Tuning an antibody Fv against a UBP-type domain-containing protein

The target, a UBP-type domain-containing protein: MAKVVGIGPNPALDQHLALVREVVPRTPQGCEECLITGTPWLHLRLCLTCGHVGCCDSSPMKHASKHAHAVRHPIARSFEPGETWRWCYVHQAYV

The starting Fv, with its heavy (HC) and light (LC) chains each numbered sequentially: VH: EVQLVQSGAEVKKPGSSVKVSCKASGYNSSGLIISWVRQAPGQGLEWMGVILIAYGLTNYAQKFQGRVTITADESTSTAYMELSSLRSEDTAVYYCARRYFGGEDGAWYWGQGTLVTVSS VL: NFMLTQPHSVSESPGKTVTISCTRSSGDIGDVYVQWYQQRPGSAPTTVIYESNKRPSGVPDRFSGSIDSSSNSASLTISGLKTEDEADYYCQSPDEDTDGWVFGGGTKLTVL

Predicted starting complex, target first:
């Protein structure tokens, strides 16, 4: 199955893109909460509003989506090497 | 091997505050995580909170939210735990424990403990 | 929100093997790392197992940790038991909802 990259909605159509900022990853080495607790993660996501680095929804703890909902920062990008796609947790779509 | 050194024992009156220090000598602070745990006489271990020193990021146990403040001085690799509105049931040994990611192991290493006695 | 339940005490003779259990009441214990701490009277805790089954440098290999998914429990096993192993032992795992620590109630190990 071909991956879908860069064909998400027009950025102007997802109003949550207004929350995107230039961010510095807060914990470049891993998921912020998993580092504190010593729990495993699978893949990382970078919050494009505040720089939170959290674990993906395939990870046991799902910290990236929990962060997005708790602080209403819905736009993240992949924080894996070589990946540039962005995700909106509210619309559940690439943006 | 990194050593943790905590500040000395304290005797406090009810209603006051205490601030315990925990110095992690022997390396820089960029991977340093400090957790605070207390133990009342004859009791088990009770987690209070944690800080990622390099980023000043904290997480507190709900029981202590509003009374505990954990801070750090990155330049000295020292964490501080301040507990306010002290009561007699806060009498305990207060421990810091550190984890250092990017090092050889991910184990928690414990300080020697600081006895805080709250009495009138 | 969950509890970690440990037996209150265990005892065994020198040279034998003891196993201390740590049962988690909800949430999959296999999804988190479990730590084990040893505390001798009057002393600070020391880590004997981290990340469920790893030993810090200096901890003898007669200490081992394991996870049993069917009983949702962790175990600390001490073989070749020595009188110096007499201590309180605590398990610990994170709470997935708060990202805080939860300790077991502790187990007093007596070496007779």
């Amino acid at each position: 199955m071909a991956k879908v990259v860069g064909i998400g909605p027009n950025p102007a159509l997802d109003q949550h893109l207004a929350l995107v900022r230039e961010v510095v990853p807060r914990t470049p080495q891993g998921c912020e909460e998993c580092l504190i607790t010593g729990t495993p993660w699978l893949h990382l996501r970078l919050c494009l509003t505040c720089g939170h680095v959290g674990c993906c929804d395939s990870s046991p703890m799902k910290h990236a989506s929990k962060h997005a909902h708790a602080v209403r920062h819905p736009i993240a990008r992949s924080f894996e090497p070589g990946e540039t796609w962005r995700w909106c947790y509210v619309h559940q779509a690439y943006v | 091997e990194v050593q943790l050194v905590q500040s000395g024992a304290e005797v406090k009156k009810p209603g006051s505050s205490v601030k315990v220090s925990c110095k992690a000598s022997g390396y820089n602070s960029s991977g340093l995580i400090i957790s605070w745990v207390r133990q009342a006489p004859g009791q088990g271990l009770e987690w209070m909170g944690v800080i990622l020193i390099a980023y000043g990021l904290t997480n507190y146990a709900q029981k202590f939210q509003g009374r505990v403040t954990i801070t750090a001085d990155e330049s000295t690799s020292t964490a501080y735990m301040e507990l306010s509105s002290l009561r007699s049931e806060d009498t305990a040994v207060y421990y810091c424990a550190r984890r250092y990611f990017g090092g050889e192991d991910g184990a928690w290493y414990w300080g020697q403990g600081t006895l805080v006695t709250v009495s009138s | 929100n969950f509890m970690l339940t440990q037996p209150h005490s265990v005892s065994e003779s020198p040279g034998k093997t003891v196993t201390i259990s740590c049962t988690r009441s909800s949430g999959d214990i296999g999804d988190v790392y479990v730590q084990w701490y040893q505390q001798r009277p009057g002393s600070a805790p020391t880590t004997v197992i981290y990340e469920s089954n790893k030993r810090p440098s200096g901890v003898p290999d007669r200490f081992s940790g394991s996870i049993d998914s069917s009983s949702n429990s962790a175990s600390l096993t001490i073989s070749g038991l020595k009188t110096e192993d007499e201590a309180d032992y605590y398990c610990q795992s994170p709470d997935e909802d708060t990202d805080g620590w939860v300790f077991g109630g502790g187990t007093k190990l007596t070496v007779l």

Every structure and every change in binding described here is a prediction, not a measurement.

1. What does HC F101→Q do in CDR-H3? Result: predicted binding is reduced, and the starting design remains the current lead. The phenylalanine rests against target Q29 and L35, while the glutamine design cannot be placed reliably. A large, nonpolar ring probably suits the target's leucine better than a flexible amide does.

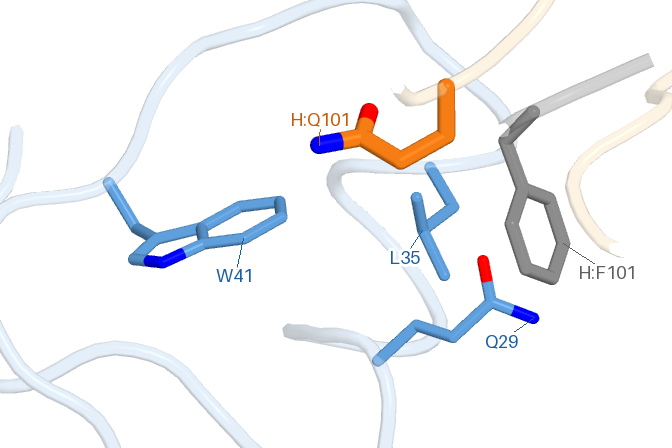
HC F101→Q near target Q29, L35 and W41, with the old side chain in gray, the new one in orange and target residues in blue. These views use one predicted model apiece and draw its polar contacts as dashes; only those that persist from model to model count as bonds in the text.

2. How does HC S30→D fare in CDR-H1? Result: predicted binding is essentially unchanged, so serine stays. Both side chains only graze target Q29, which suggests that the added negative charge has little to interact with.

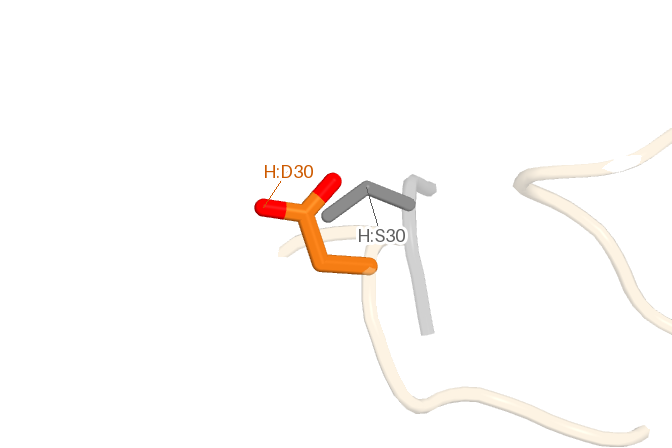
HC S30→D, with no target residue close enough to show.

3. What about LC D95→Q in CDR-L3? Result: this design scores below the current lead and is set aside. The aspartate has no consistent contact with the target, and the mutant's binding geometry is uncertain, so contacts do not explain the drop.

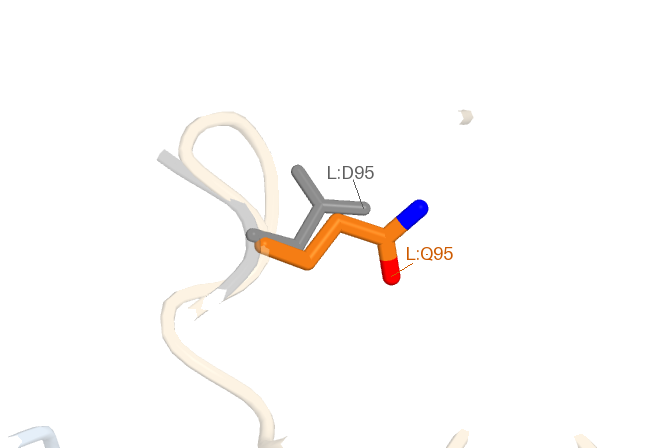
LC D95→Q, with no target residue within drawing range.

4. Next door, what happens with LC E96→W? Result: it is a poorer predicted binder, and glutamate is retained. LC E96 lies against target M61 and makes a backbone hydrogen bond with target K66. The tryptophan design gives no dependable structure, but its bulky, rigid ring may be hard to fit into that arrangement.

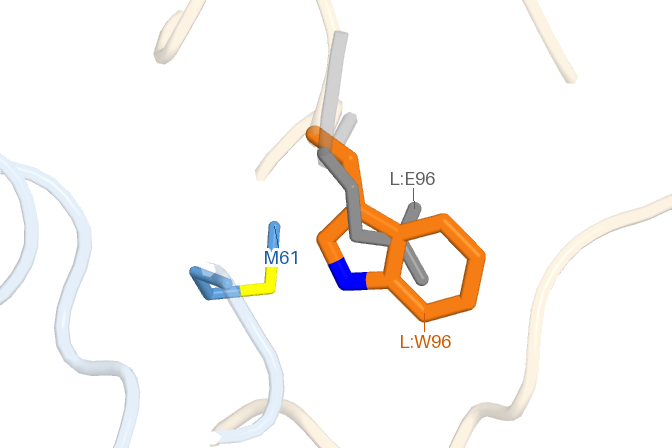
LC E96→W beside target M61.

5. How does CDR-L3 respond to LC P94→V? Result: predicted binding is improved, and this design becomes the current lead. Proline touches target T37 and T39. Valine keeps only the T37 contact, and LC D31 also eases away from target P60. The contacts alone do not account for the gain, though freeing the backbone from proline's ring may let the loop settle more comfortably.

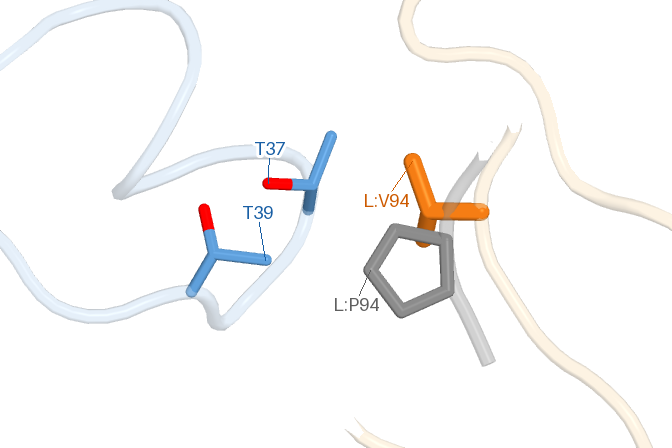
LC P94→V with target T37 and T39.

6. What does LC W101→F do further along the same loop? Result: the design scores above the current lead and replaces it. Tryptophan has no stable contact with the target, whereas phenylalanine sits against target T37, a contact that LC D99 gives up. HC R99 also gains a hydrogen bond to the backbone of target I36. The smaller ring seems to allow a closer fit around this helical stretch.

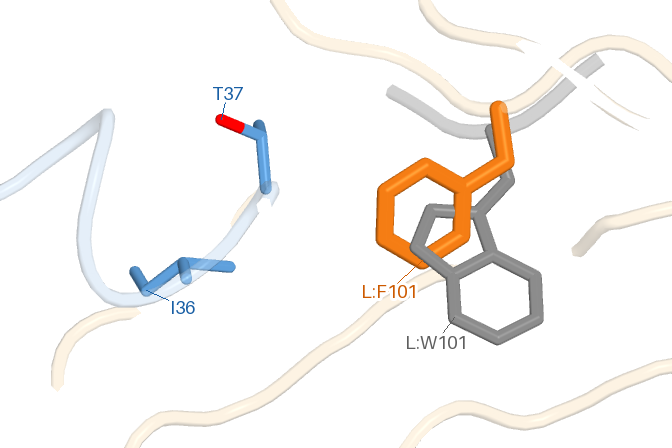
LC W101→F near target I36 and T37.

7. What follows from HC V50→N in CDR-H2? Result: predicted binding is reduced, so valine stays. Valine packs against target I36, but asparagine only brushes it, and the hydrogen bond from HC R99 to that residue's backbone disappears. A polar amide is probably a poor partner for isoleucine's hydrocarbon side chain.

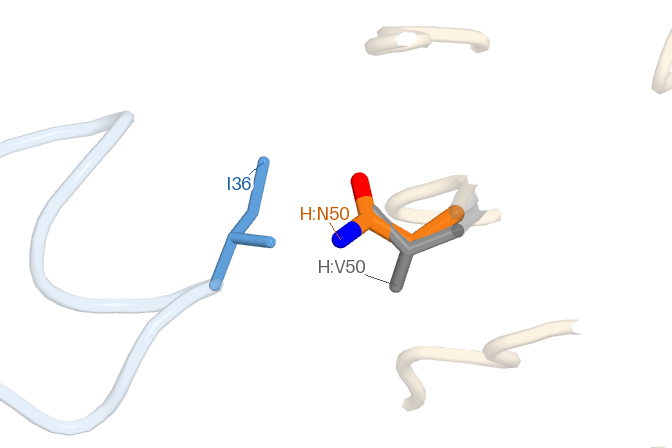
HC V50→N beside target I36.

8. How does LC Y33→E play out in CDR-L1? Result: it scores below the current lead and is dropped. In the lead, the tyrosine leans on target P40. Glutamate touches target T39 instead, and HC R99 again loses its bond to target I36. Aromatic rings often pair well with proline, and glutamate's lack of such a surface may explain the difference.

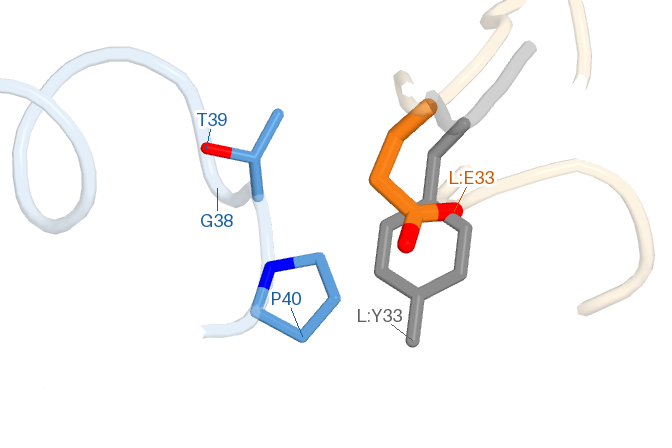
LC Y33→E with target G38, T39 and P40.

9. Back in CDR-H3, what does HC F101→Y do? Result: predicted binding is about the same, and phenylalanine is kept. Tyrosine holds on to target L35 but not Q29. Meanwhile HC L52 picks up target L35, and HC I33 loses the contact it has with target I36 in the lead. Together with design 1, this suggests that the ring matters and the hydroxyl adds little.

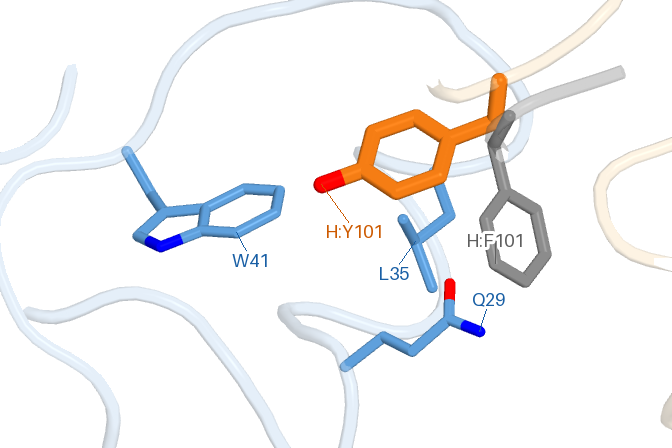
HC F101→Y near target Q29, L35 and W41.

10. What is the effect of LC V94→L? Result: the design scores about level with the current lead, which keeps its valine. The longer leucine reaches target M61 as well as T37, while HC L52 gains target L35 and LC D99 regains target T37. However, HC I33, LC Y33 and LC F101 lose their packing, so the gains and losses appear to cancel.

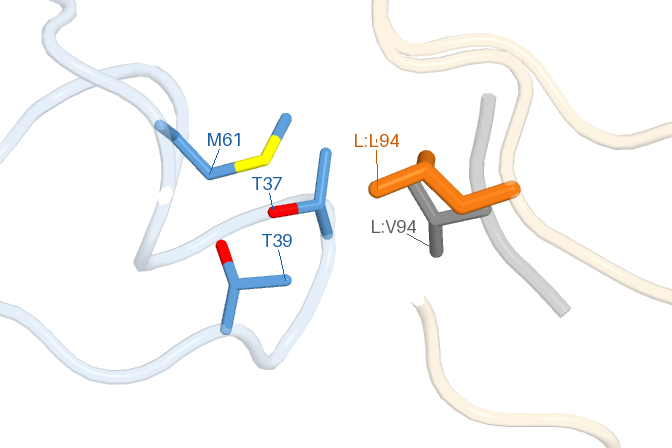
LC V94→L with target T37, T39 and M61.

11. What about LC D31→E in CDR-L1? Result: predicted binding is effectively unchanged, and the mutation is not carried forward. Glutamate offers the same charge on a longer side chain, yet like aspartate it only skims target P60.

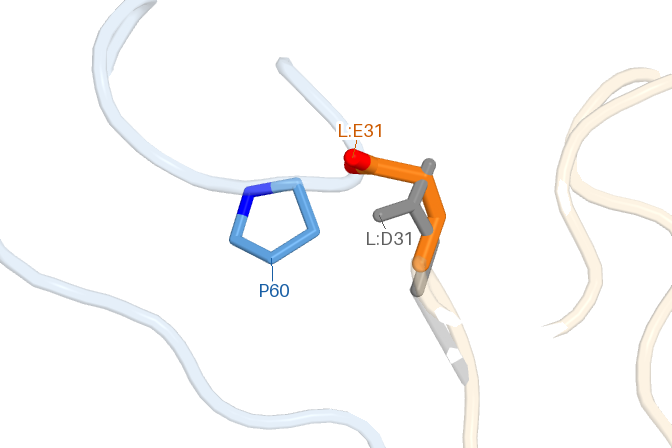
LC D31→E beside target P60.

12. How does HC R99→Y fare in CDR-H3? Result: it is a far poorer predicted binder, so arginine stays. Arginine hydrogen-bonds to the backbone of target L35 and I36, near the end of a helix, where carbonyl oxygens tend to be exposed. The tyrosine design has no trustworthy placement. A lone hydroxyl probably cannot replace arginine's positive charge and fan of hydrogen-bond donors.

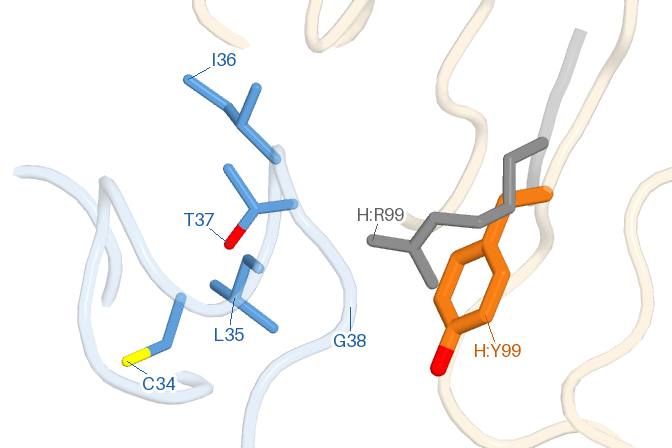
HC R99→Y alongside target C34 through G38.

13. What happens with LC D99→G in CDR-L3? Result: predicted binding is sharply reduced, and the current lead stands. Aspartate lies against target E33 and H63 and hydrogen-bonds to the histidine, whereas glycine makes only glancing contact with target T37. LC Y33 gains target T39, but LC E96 loses its bond to target K66, and HC I33 and LC F101 lose their packing. Removing the side chain may both release an anchor and loosen the loop.

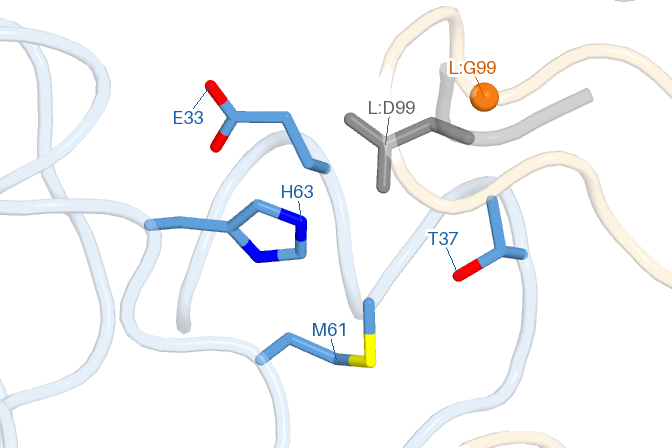
LC D99→G with target E33, T37, M61 and H63.

14. What does LC F101→V do? Result: this design scores below the current lead, so phenylalanine remains. The ring reaches target T37, while valine finds no lasting contact. LC D99 returns to target T37, and HC I33 loses target I36. Read with design 6, this looks like a matter of size, with tryptophan too large and valine too small.

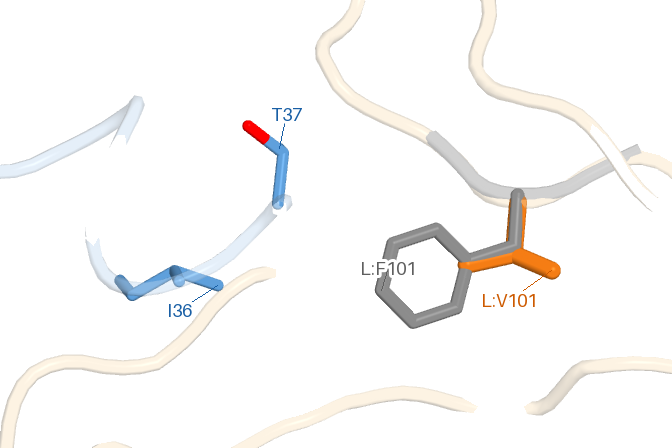
LC F101→V near target I36 and T37.

15. How does LC D99→Y compare? Result: it scores far below the current lead and is discarded. Tyrosine still touches target E33 and H63, but the hydrogen bond to H63 is gone. So are LC E96's bond to target K66 and the packing of HC I33 and LC F101. New HC contacts with target Q29, L35 and W41 do not compensate. Since glycine loses the same bonds, specific polar interactions seem to matter more here than filling space.

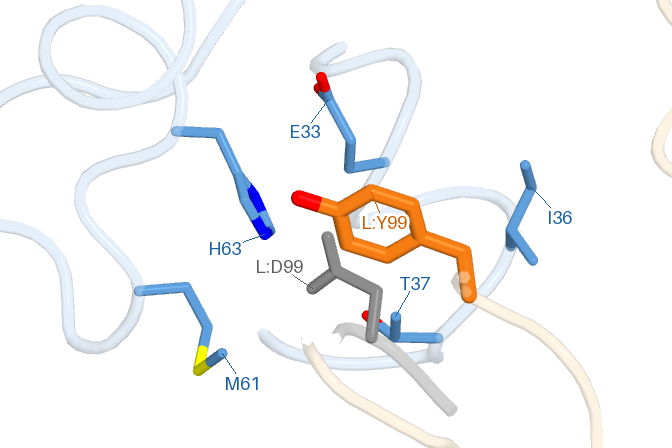
LC D99→Y among target E33, I36, T37, M61 and H63.

16. What is the effect of HC A54→K in CDR-H2? Result: the design is a better predicted binder and becomes the current lead. Alanine makes no regular contact and lysine only grazes target Q29, so direct contacts do not explain the gain. Longer-range attraction to acidic target residues such as E32 is one possibility.

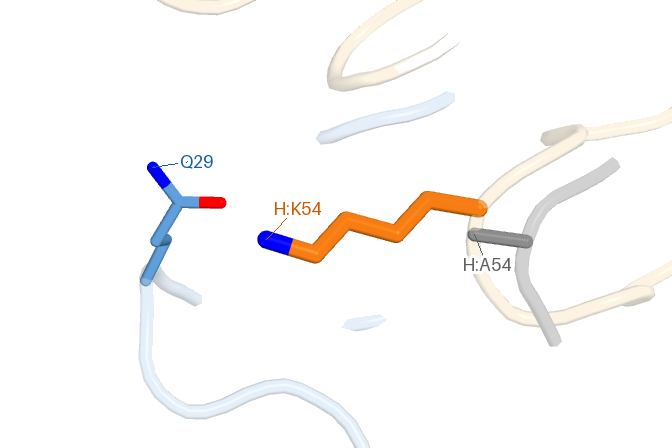
HC A54→K near target Q29.

The best design overall combines LC P94→V, LC W101→F and HC A54→K. It is a far better predicted binder than the starting Fv, and its interface is modelled with moderate confidence.

Its sequence is: VH: EVQLVQSGAEVKKPGSSVKVSCKASGYNSSGLIISWVRQAPGQGLEWMGVILIKYGLTNYAQKFQGRVTITADESTSTAYMELSSLRSEDTAVYYCARRYFGGEDGAWYWGQGTLVTVSS VL: NFMLTQPHSVSESPGKTVTISCTRSSGDIGDVYVQWYQQRPGSAPTTVIYESNKRPSGVPDRFSGSIDSSSNSASLTISGLKTEDEADYYCQSVDEDTDGFVFGGGTKLTVL

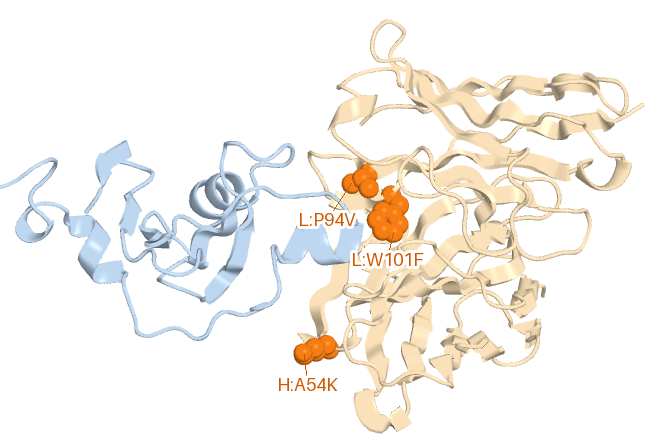
The whole final complex, with the target in pale blue, the binder in pale orange and the side chains that differ from the start as orange spheres.

So what does this target want from a binder? The predictions favor hydrogen-bonding anchors surrounded by well-fitted packing. Arginine at HC 99 engages the backbone of target L35 and I36, and aspartate at LC 99 bonds to target H63 despite the like charge of target E33 nearby. Replacing either brings the largest predicted losses.

Around these anchors, the predictions favor an aromatic ring at HC 101 for target L35, nonpolar valine at HC 50 for target I36, and tyrosine at LC 33 for target P40. Target T37 is best served by phenylalanine at LC 101 and valine or leucine at LC 94. Lysine is preferred to alanine at HC 54, for reasons that remain unclear. The predictions argue against polar replacements at the packing sites, a much larger or smaller residue at LC 101, and trading the acidic LC D95 for glutamine or LC E96 for tryptophan.